The binder covers a surface of helices, strands and loops where hydrophobic side chains lie between acidic ones. That surface belongs to an acetyltransferase (a ribosomal protein N-acetylase) from the Terrabacteria group, and the binder is a nanobody.

Target: MSCVLETIRLQLRSCQIEDVQIVHMLWINDCIRYFLFDNRVISLDEAQSFVEDSLANFEQHGYGIWLVFERGNDSLVGFAGFLPSQQGTPSLIYGIHPDRWGCGYATEAASAVLNYALENLALSKVRADVDEPNVASVRVLEKLRMRRIGDAIVNGHPLIYFERSRSEESINS

Starting nanobody: QLQLVESGGGLVQAGGSMRLSCAASRNVSIGYEGWHRQAPGKQRELVAKITGDITNYADSVKGRFTISRDNTKNTVYLQMNSLKVEDTAVYYCAAIILVGLRLYWGQGTQVTVSS

A model of the two together, with the target as the first chain:
């Protein structure tokens, strides 16, 4: 089932198998792949595999990878979504095409999927990990009110770990 | 230092079985775990991957190899049955750290299948 989210300026829709070429083109972009895939140029087959995984994740978990479009003209803006983890806490991912930078789209798209995960899917928490030098992404995560929960150096790469929990209300029932 | 440590390789006769293991020296974020192999003079190729409950295999190993994960030990396994001389290669464990889908590799373990 296709999952669609809307914001003031954006429409996000779950990626489908027919989107593999668009996803591949986006993910091999120099600026996007720099921190994604450790600057590696992934193959079309690898992109298809990630799209197939996303389709299965939507069926199993209700989340995956959304493609992000500008409302009204359907111009591609980027992608946003979640990957499953071994502990069951999904990890936020997103990227904005460099032609669309400087417009607040990363925060807007990431906020939409984050709210969907915490409110509509009622997930207890989500994580996001970021390379420390990726200052733009660190600022986006801070704007999303994600809490820094730790850091590490992983094979020479300094990383920062962020988390956001669904509000836990004291239930006096 | 985060490391992926492979074990279980070695020499085996054709038709035999072998299990490879890959353990993290630290907790490794999971979105993708897999095994790749590289035979002499060939490109490294995907053998098997596991993402959550979803598995995928190269056509050349379907029905003979099984990938599995033990979340309590942070270990992924490759069970290799009905081994062929063509399976001779260095086998590399791979895992994706949740940061930007960054792929990390183990040091590799040699599997040699003799006739």
């Amino acid at each position: 089932m296709s999952c669609v989210l809307e914001t003031i300026r954006l429409q996000l829709r779950s990626c489908q198998i027919e989107d593999v070429q668009i996803v591949h083109m986006l993910w091999i972009n120099d600026c996007i792949r720099y921190f994604l895939f450790d600057n590696r140029v992934i193959s079309l087959d690898e992109a298809q595999s990630f799209v197939e995984d996303s389709l299965a994740n939507f069926e199993q978990h209700g989340y995956g990878i959304w493609l992000v479009f500008e409302r009204g003209n359907d111009s591609l803006v980027g992608f946003a979504g979640f990957l499953p983890s071994q502990q069951g806490t999904p990890s936020l991912i997103y990227g904005i095409h460099p032609d669309r930078w400087g417009c607040g789209y990363a925060t807007e798209a990431a906020s939409a999927v984050l709210n969907y995960a915490l409110e509509n899917l009622a997930l207890s928490k989500v994580r996001a990990d970021v390379d420390e030098p990726n200052v733009a992404s660190v600022r986006v995560l801070e704007k999303l009110r994600m809490r820094r929960i730790g850091d590490a150096i992983v094979n020479g790469h300094p990383l920062i770990y962020f988390e956001r929990s669904r509000s836990e209300e004291s239930i006096n029932s | 230092q985060l490391q992926l440590v492979e074990s279980g390789g070695g020499l085996v006769q054709a038709g035999g079985s072998m299990r490879l293991s890959c353990a993290a020296s630290r907790n490794v974020s999971i979105g993708y775990e897999g095994w790749h192999r590289q035979a002499p003079g060939k490109q490294r190729e995907l053998v098997a991957k596991i993402t959550g409950d979803i598995t995928n295999y190269a056509d050349s190993v379907k029905g003979r190899f099984t990938i599995s994960r033990d979340n309590t030990k942070n270990t992924v396994y490759l069970q290799m049955n009905s081994l062929k001389v063509e399976d001779t290669a260095v086998y590399y464990c791979a895992a994706i750290i949740l940061v930007g889908l960054r792929l990390y590799w183990g040091q590799g373990t040699q599997v040699t299948v003799s006739s």

All structures and outcomes here come from computational prediction, not from measurement. Numbering runs sequentially along each chain, not by an antibody scheme. Every substitution is made in the nanobody, on the running best, which is initially the starting design.

What does threonine in place of Lys49 do in CDR2, where the lysine hydrogen-bonds to target Ser49 and forms a salt bridge with target Asp53?

Prediction: The variant is a far poorer predicted binder, with no reliable placement on the target. Short, neutral threonine probably cannot replace lysine's reach.

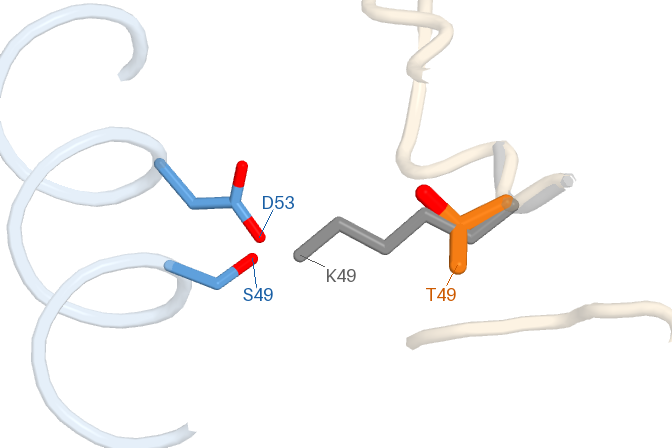
Threonine (orange) in place of Lys49 (gray), overlaid on the earlier pose, with target Ser49 and Asp53 (blue). These views use one predicted model apiece and draw its polar contacts as dashes; the text goes by what most predictions agree on, which may be fewer bonds.

How do asparagine in place of Ile54 and isoleucine in place of Leu101 fare? Ile54 in CDR2 rests on target Ala56, and Leu101 in CDR3 on target Leu36, Phe37, Phe50 and Leu83.

Prediction: Predicted binding is reduced, and the pose is uncertain. Either added polarity or altered branching could disturb the hydrophobic packing.

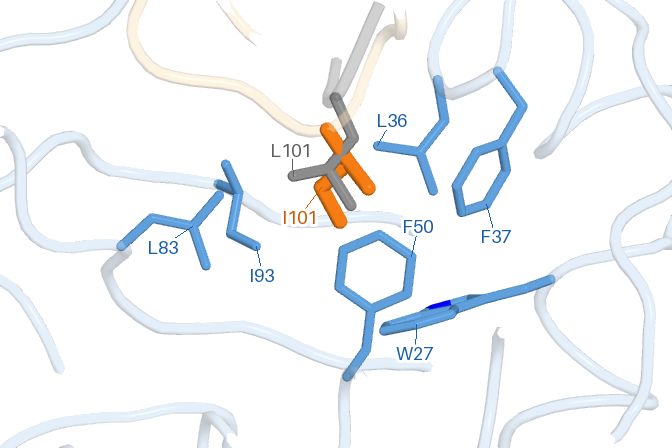
Isoleucine in place of Leu101, with target Leu36, Phe37, Phe50 and Leu83.

What follows from valine in place of Thr51, a CDR2 residue that grazes target Asp53?

Prediction: Predicted binding is greatly improved, making this the running best. Valine swaps a hydroxyl for a methyl and settles against target Asp53, though that modest contact hardly explains so large a gain.

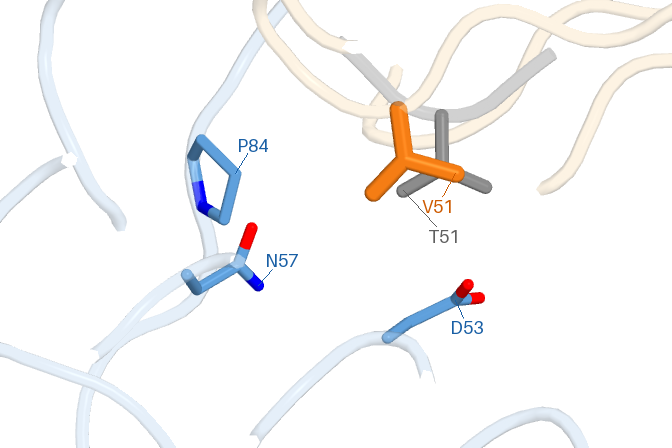
Valine in place of Thr51, with target Asp53, Asn57 and Pro84.

In CDR1, what about serine in place of Tyr32 and aspartate in place of Glu33? The tyrosine has no consistent target partner, and the glutamate brushes target Gln86.

Prediction: This is a better predicted binder, and both substitutions are kept. The shorter Asp33 hydrogen-bonds to target Gln86, while Ser32 just reaches it. Either may contribute.

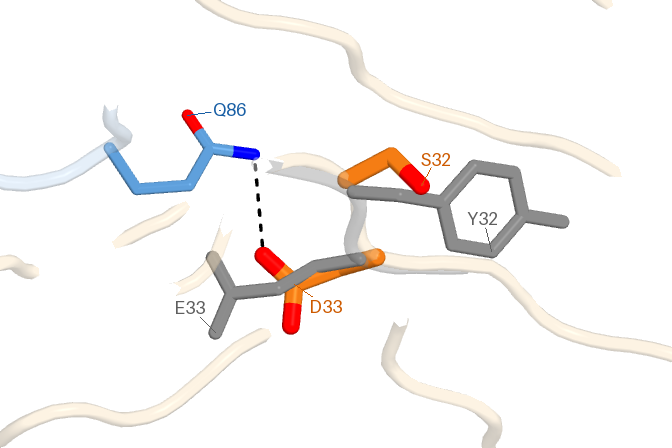
Serine in place of Tyr32 and aspartate in place of Glu33, with target Gln86.

Binder Ser29 hydrogen-bonds to target Asp129, as binder Asp33 does to target Gln86. What happens with aspartate in place of Ser29 and tyrosine in place of Asp33?

Prediction: Predicted binding is sharply reduced, and no dependable pose emerges. Asp29 may repel target Asp129, or the tyrosine may crowd the interface.

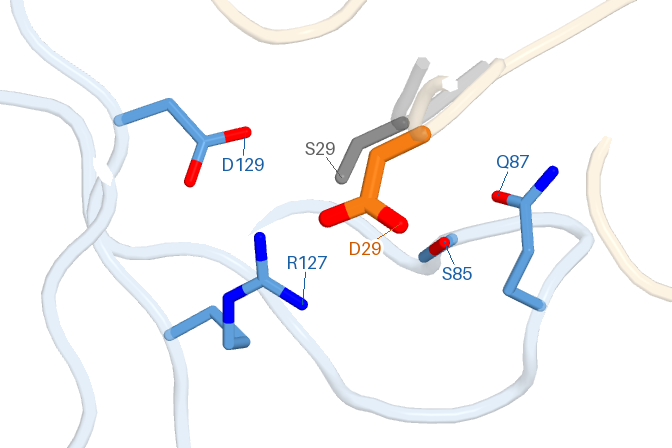
Aspartate in place of Ser29, overlaid on the earlier pose, with target Ser85, Gln87, Arg127 and Asp129.

What comes of leucine in place of Ile30 and glutamate in place of Ile54? Ile30 lies against target Gln86 and hydrogen-bonds through its backbone to target Gln86 and Gln87. Ile54 now contacts target Ala56 and Gln60.

Prediction: The result is a much poorer predicted binder. Leu30 keeps its contacts, but Glu54 leaves target Ala56 and only skims Gln60. Lost helix packing is a plausible cause, though leucine may share the blame.

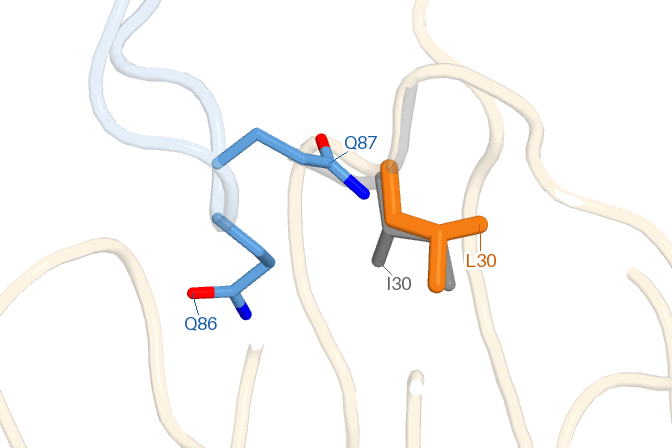
Leucine in place of Ile30, with target Gln86 and Gln87.

How about tyrosine in place of Val51 and arginine in place of Gly100? Val51 now lightly touches target Asp53, Asn57, Pro84 and Gln86, while Gly100 shares a backbone hydrogen bond with target Phe37.

Prediction: Predicted binding is greatly reduced, leaving the placement unclear. Either large side chain may lack room.

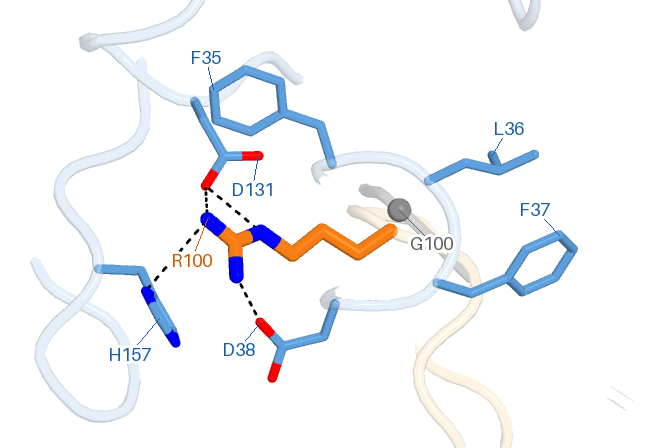
Arginine in place of Gly100, with target Phe37, Asp38 and Asp131.

What if leucine in place of Ile30 comes with arginine in place of Lys49? Ile30 holds target Gln86 and Gln87, and Lys49 holds target Ser49 and Asp53.

Prediction: The pair makes a far poorer predicted binder. Arginine retains lysine's bonds, but hydrogen bonds from binder residue 30 to target Gln87 and from binder Ser29 to target Asp129 disappear. CDR1 may shift, though this trial isolates neither substitution.

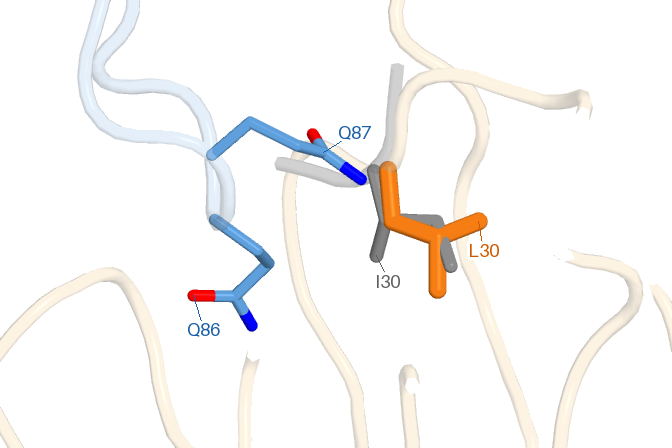
Leucine in place of Ile30, beside target Gln86 and Gln87.

What do glutamate in place of the binder's Asp53 and glycine in place of Arg102 do? The aspartate grazes target Gln60. The arginine lies against target Asp38 and His157, forming salt bridges with Asp38 and Asp131.

Prediction: Predicted binding is much reduced, without a trustworthy pose. Losing the salt bridges is the likelier cause, though the glutamate could matter too.

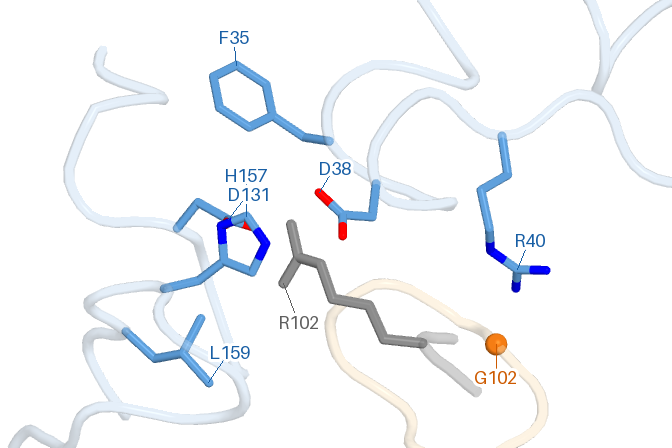
Glycine in place of Arg102, with target Asp38, Asp131 and His157.

How does valine in place of Leu101 fare, where leucine now nestles among target Leu36, Phe37, Phe50, Leu83 and Ile93?

Prediction: It gives a poorer predicted binder. Valine no longer reaches target Leu83 or Ile93, suggesting that this hydrophobic pocket prefers leucine's length and shape.

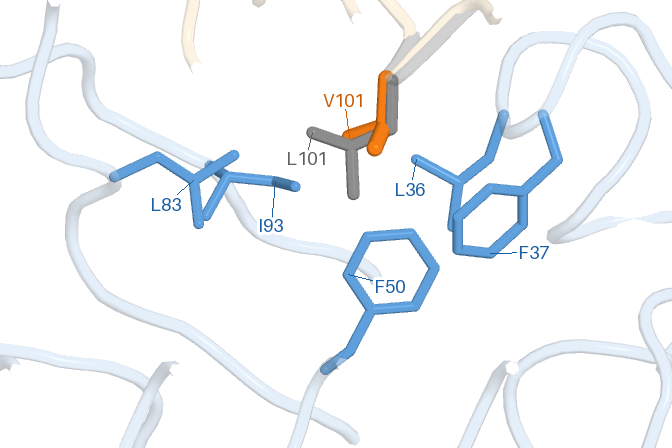
Valine in place of Leu101, with target Leu36, Phe37, Phe50, Leu83 and Ile93.

In CDR3, Val99 sits against target Asp129, Val130 and Leu159. What does tryptophan in place of Val99 bring?

Prediction: Predicted binding is strongly reduced. Tryptophan adds contacts with target Val154 and His157 and a hydrogen bond to Asp131, but leaves Val130, and binder Ser29 loses its bond to target Asp129. The contacts alone do not explain the drop; the ring's bulk may strain the fit.

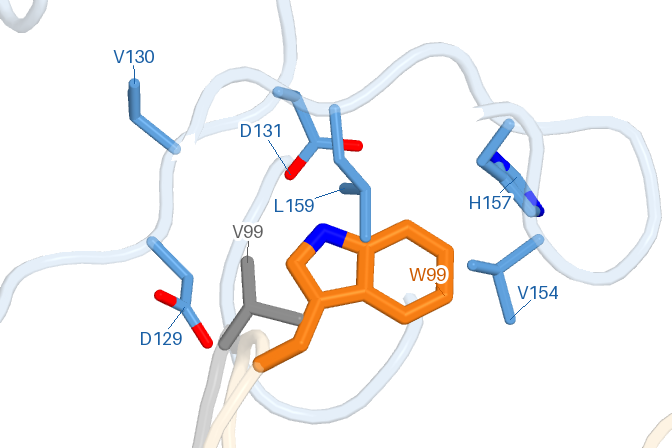
Tryptophan in place of Val99, with target Asp129, Asp131, Val154 and His157.

What about leucine in place of Ile50 and phenylalanine in place of Leu98? The Ile50 backbone hydrogen-bonds to target Gln86, and Leu98 rests on target Leu83, Ser85 and Ser91.

Prediction: This much poorer predicted binder cannot be placed with confidence. The ring may be too large, or Leu50 may reshape CDR2.

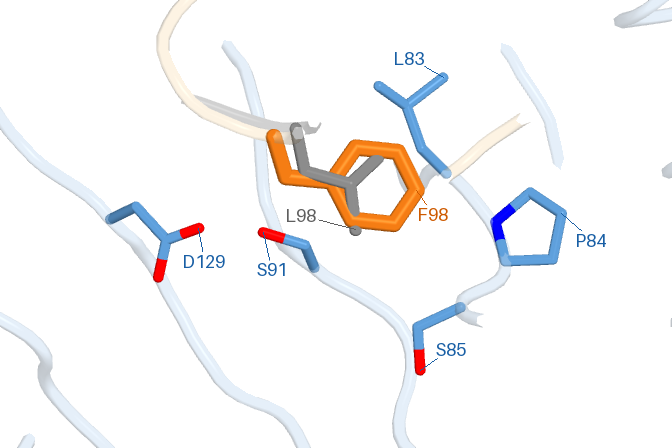
Phenylalanine in place of Leu98, with target Leu83, Ser85 and Ser91.

What happens with tyrosine in place of Arg102, which bridges target Asp38 and Asp131 beside His157?

Prediction: Predicted binding is greatly reduced, and the pose is unresolved. This lone substitution suggests that a neutral ring cannot stand in for a positive charge between those aspartates.

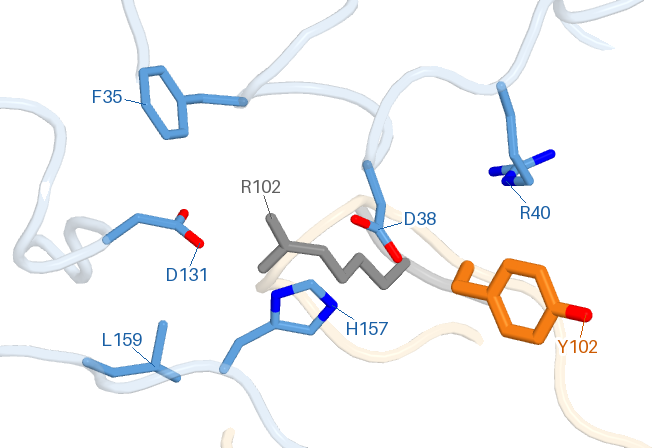
Tyrosine in place of Arg102, with target Asp38, Asp131 and His157.

What follows from tyrosine in place of Gly31, a CDR1 residue in faint contact with target Pro84 and Gln86?

Prediction: Predicted binding is improved, and the variant becomes the running best. Tyr31 lies against target Phe50, Asp53, Leu83 and Pro84, hydrogen-bonding to Asp53 and, through its backbone, to Gln86. Filling this space apparently outweighs the hydrogen bonds lost by binder Ser29 and Asp33.

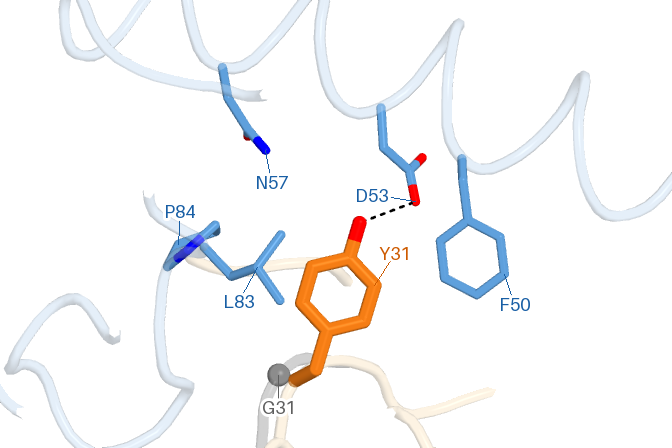
Tyrosine in place of Gly31, with target Phe50, Asp53, Leu83 and Pro84.

With Tyr31 so placed and Ser32 brushing target Gln86, how do phenylalanine in place of Tyr31 and phenylalanine in place of Ser32 fare?

Prediction: They yield a far poorer predicted binder. Phe31 retains only target Pro84, and Phe32 leans on target Gln86. Binder Asp33 comes near the like-charged target Asp53, and binder Arg26 loses its hydrogen bond to the backbone of target Ile153. Tyrosine's hydroxyl may anchor the ring, although Phe32 could also displace the loop.

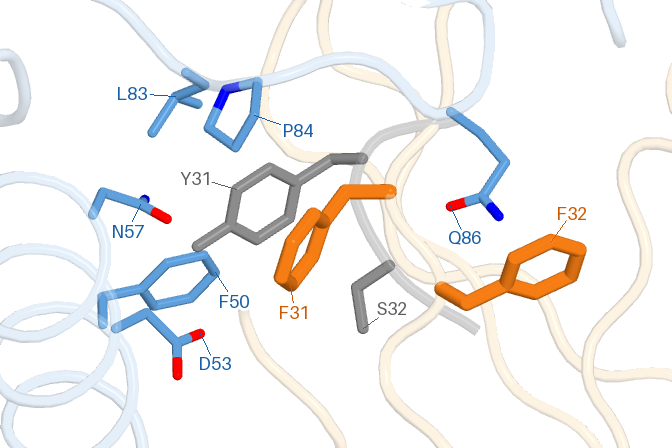
Phenylalanine in place of both Tyr31 and Ser32, with target Phe50, Asp53, Pro84 and Gln86.

The overall best carries Tyr31, Ser32, Asp33 and Val51, and is a far better predicted binder than the start.

Its sequence: QLQLVESGGGLVQAGGSMRLSCAASRNVSIYSDGWHRQAPGKQRELVAKIVGDITNYADSVKGRFTISRDNTKNTVYLQMNSLKVEDTAVYYCAAIILVGLRLYWGQGTQVTVSS

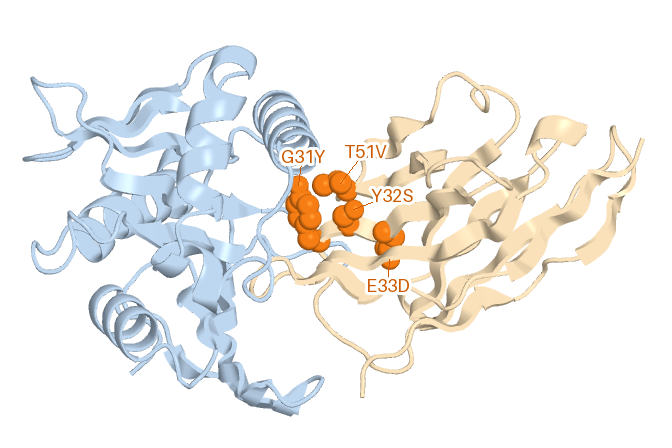
The whole complex, with the target pale blue, the binder pale orange and side chains that differ from the start as orange spheres.

Against this target, the predictions favor a CDR3 with leucine at 101 for the hydrophobic pocket, arginine at 102 between target Asp38 and Asp131, and compact valine at 99. Around target Asp53, they favor binder Lys49 for its charge and reach, small nonpolar Val51, and Tyr31 for packing and hydrogen bonding.

Paired substitutions give less certain support to binder Ser32 and Asp33, and to keeping Ile30, Ile54, Leu98 and Gly100. The predictions argue against shortening Leu101, putting a bulky ring at 99, or removing the positive charges that face the target's aspartates.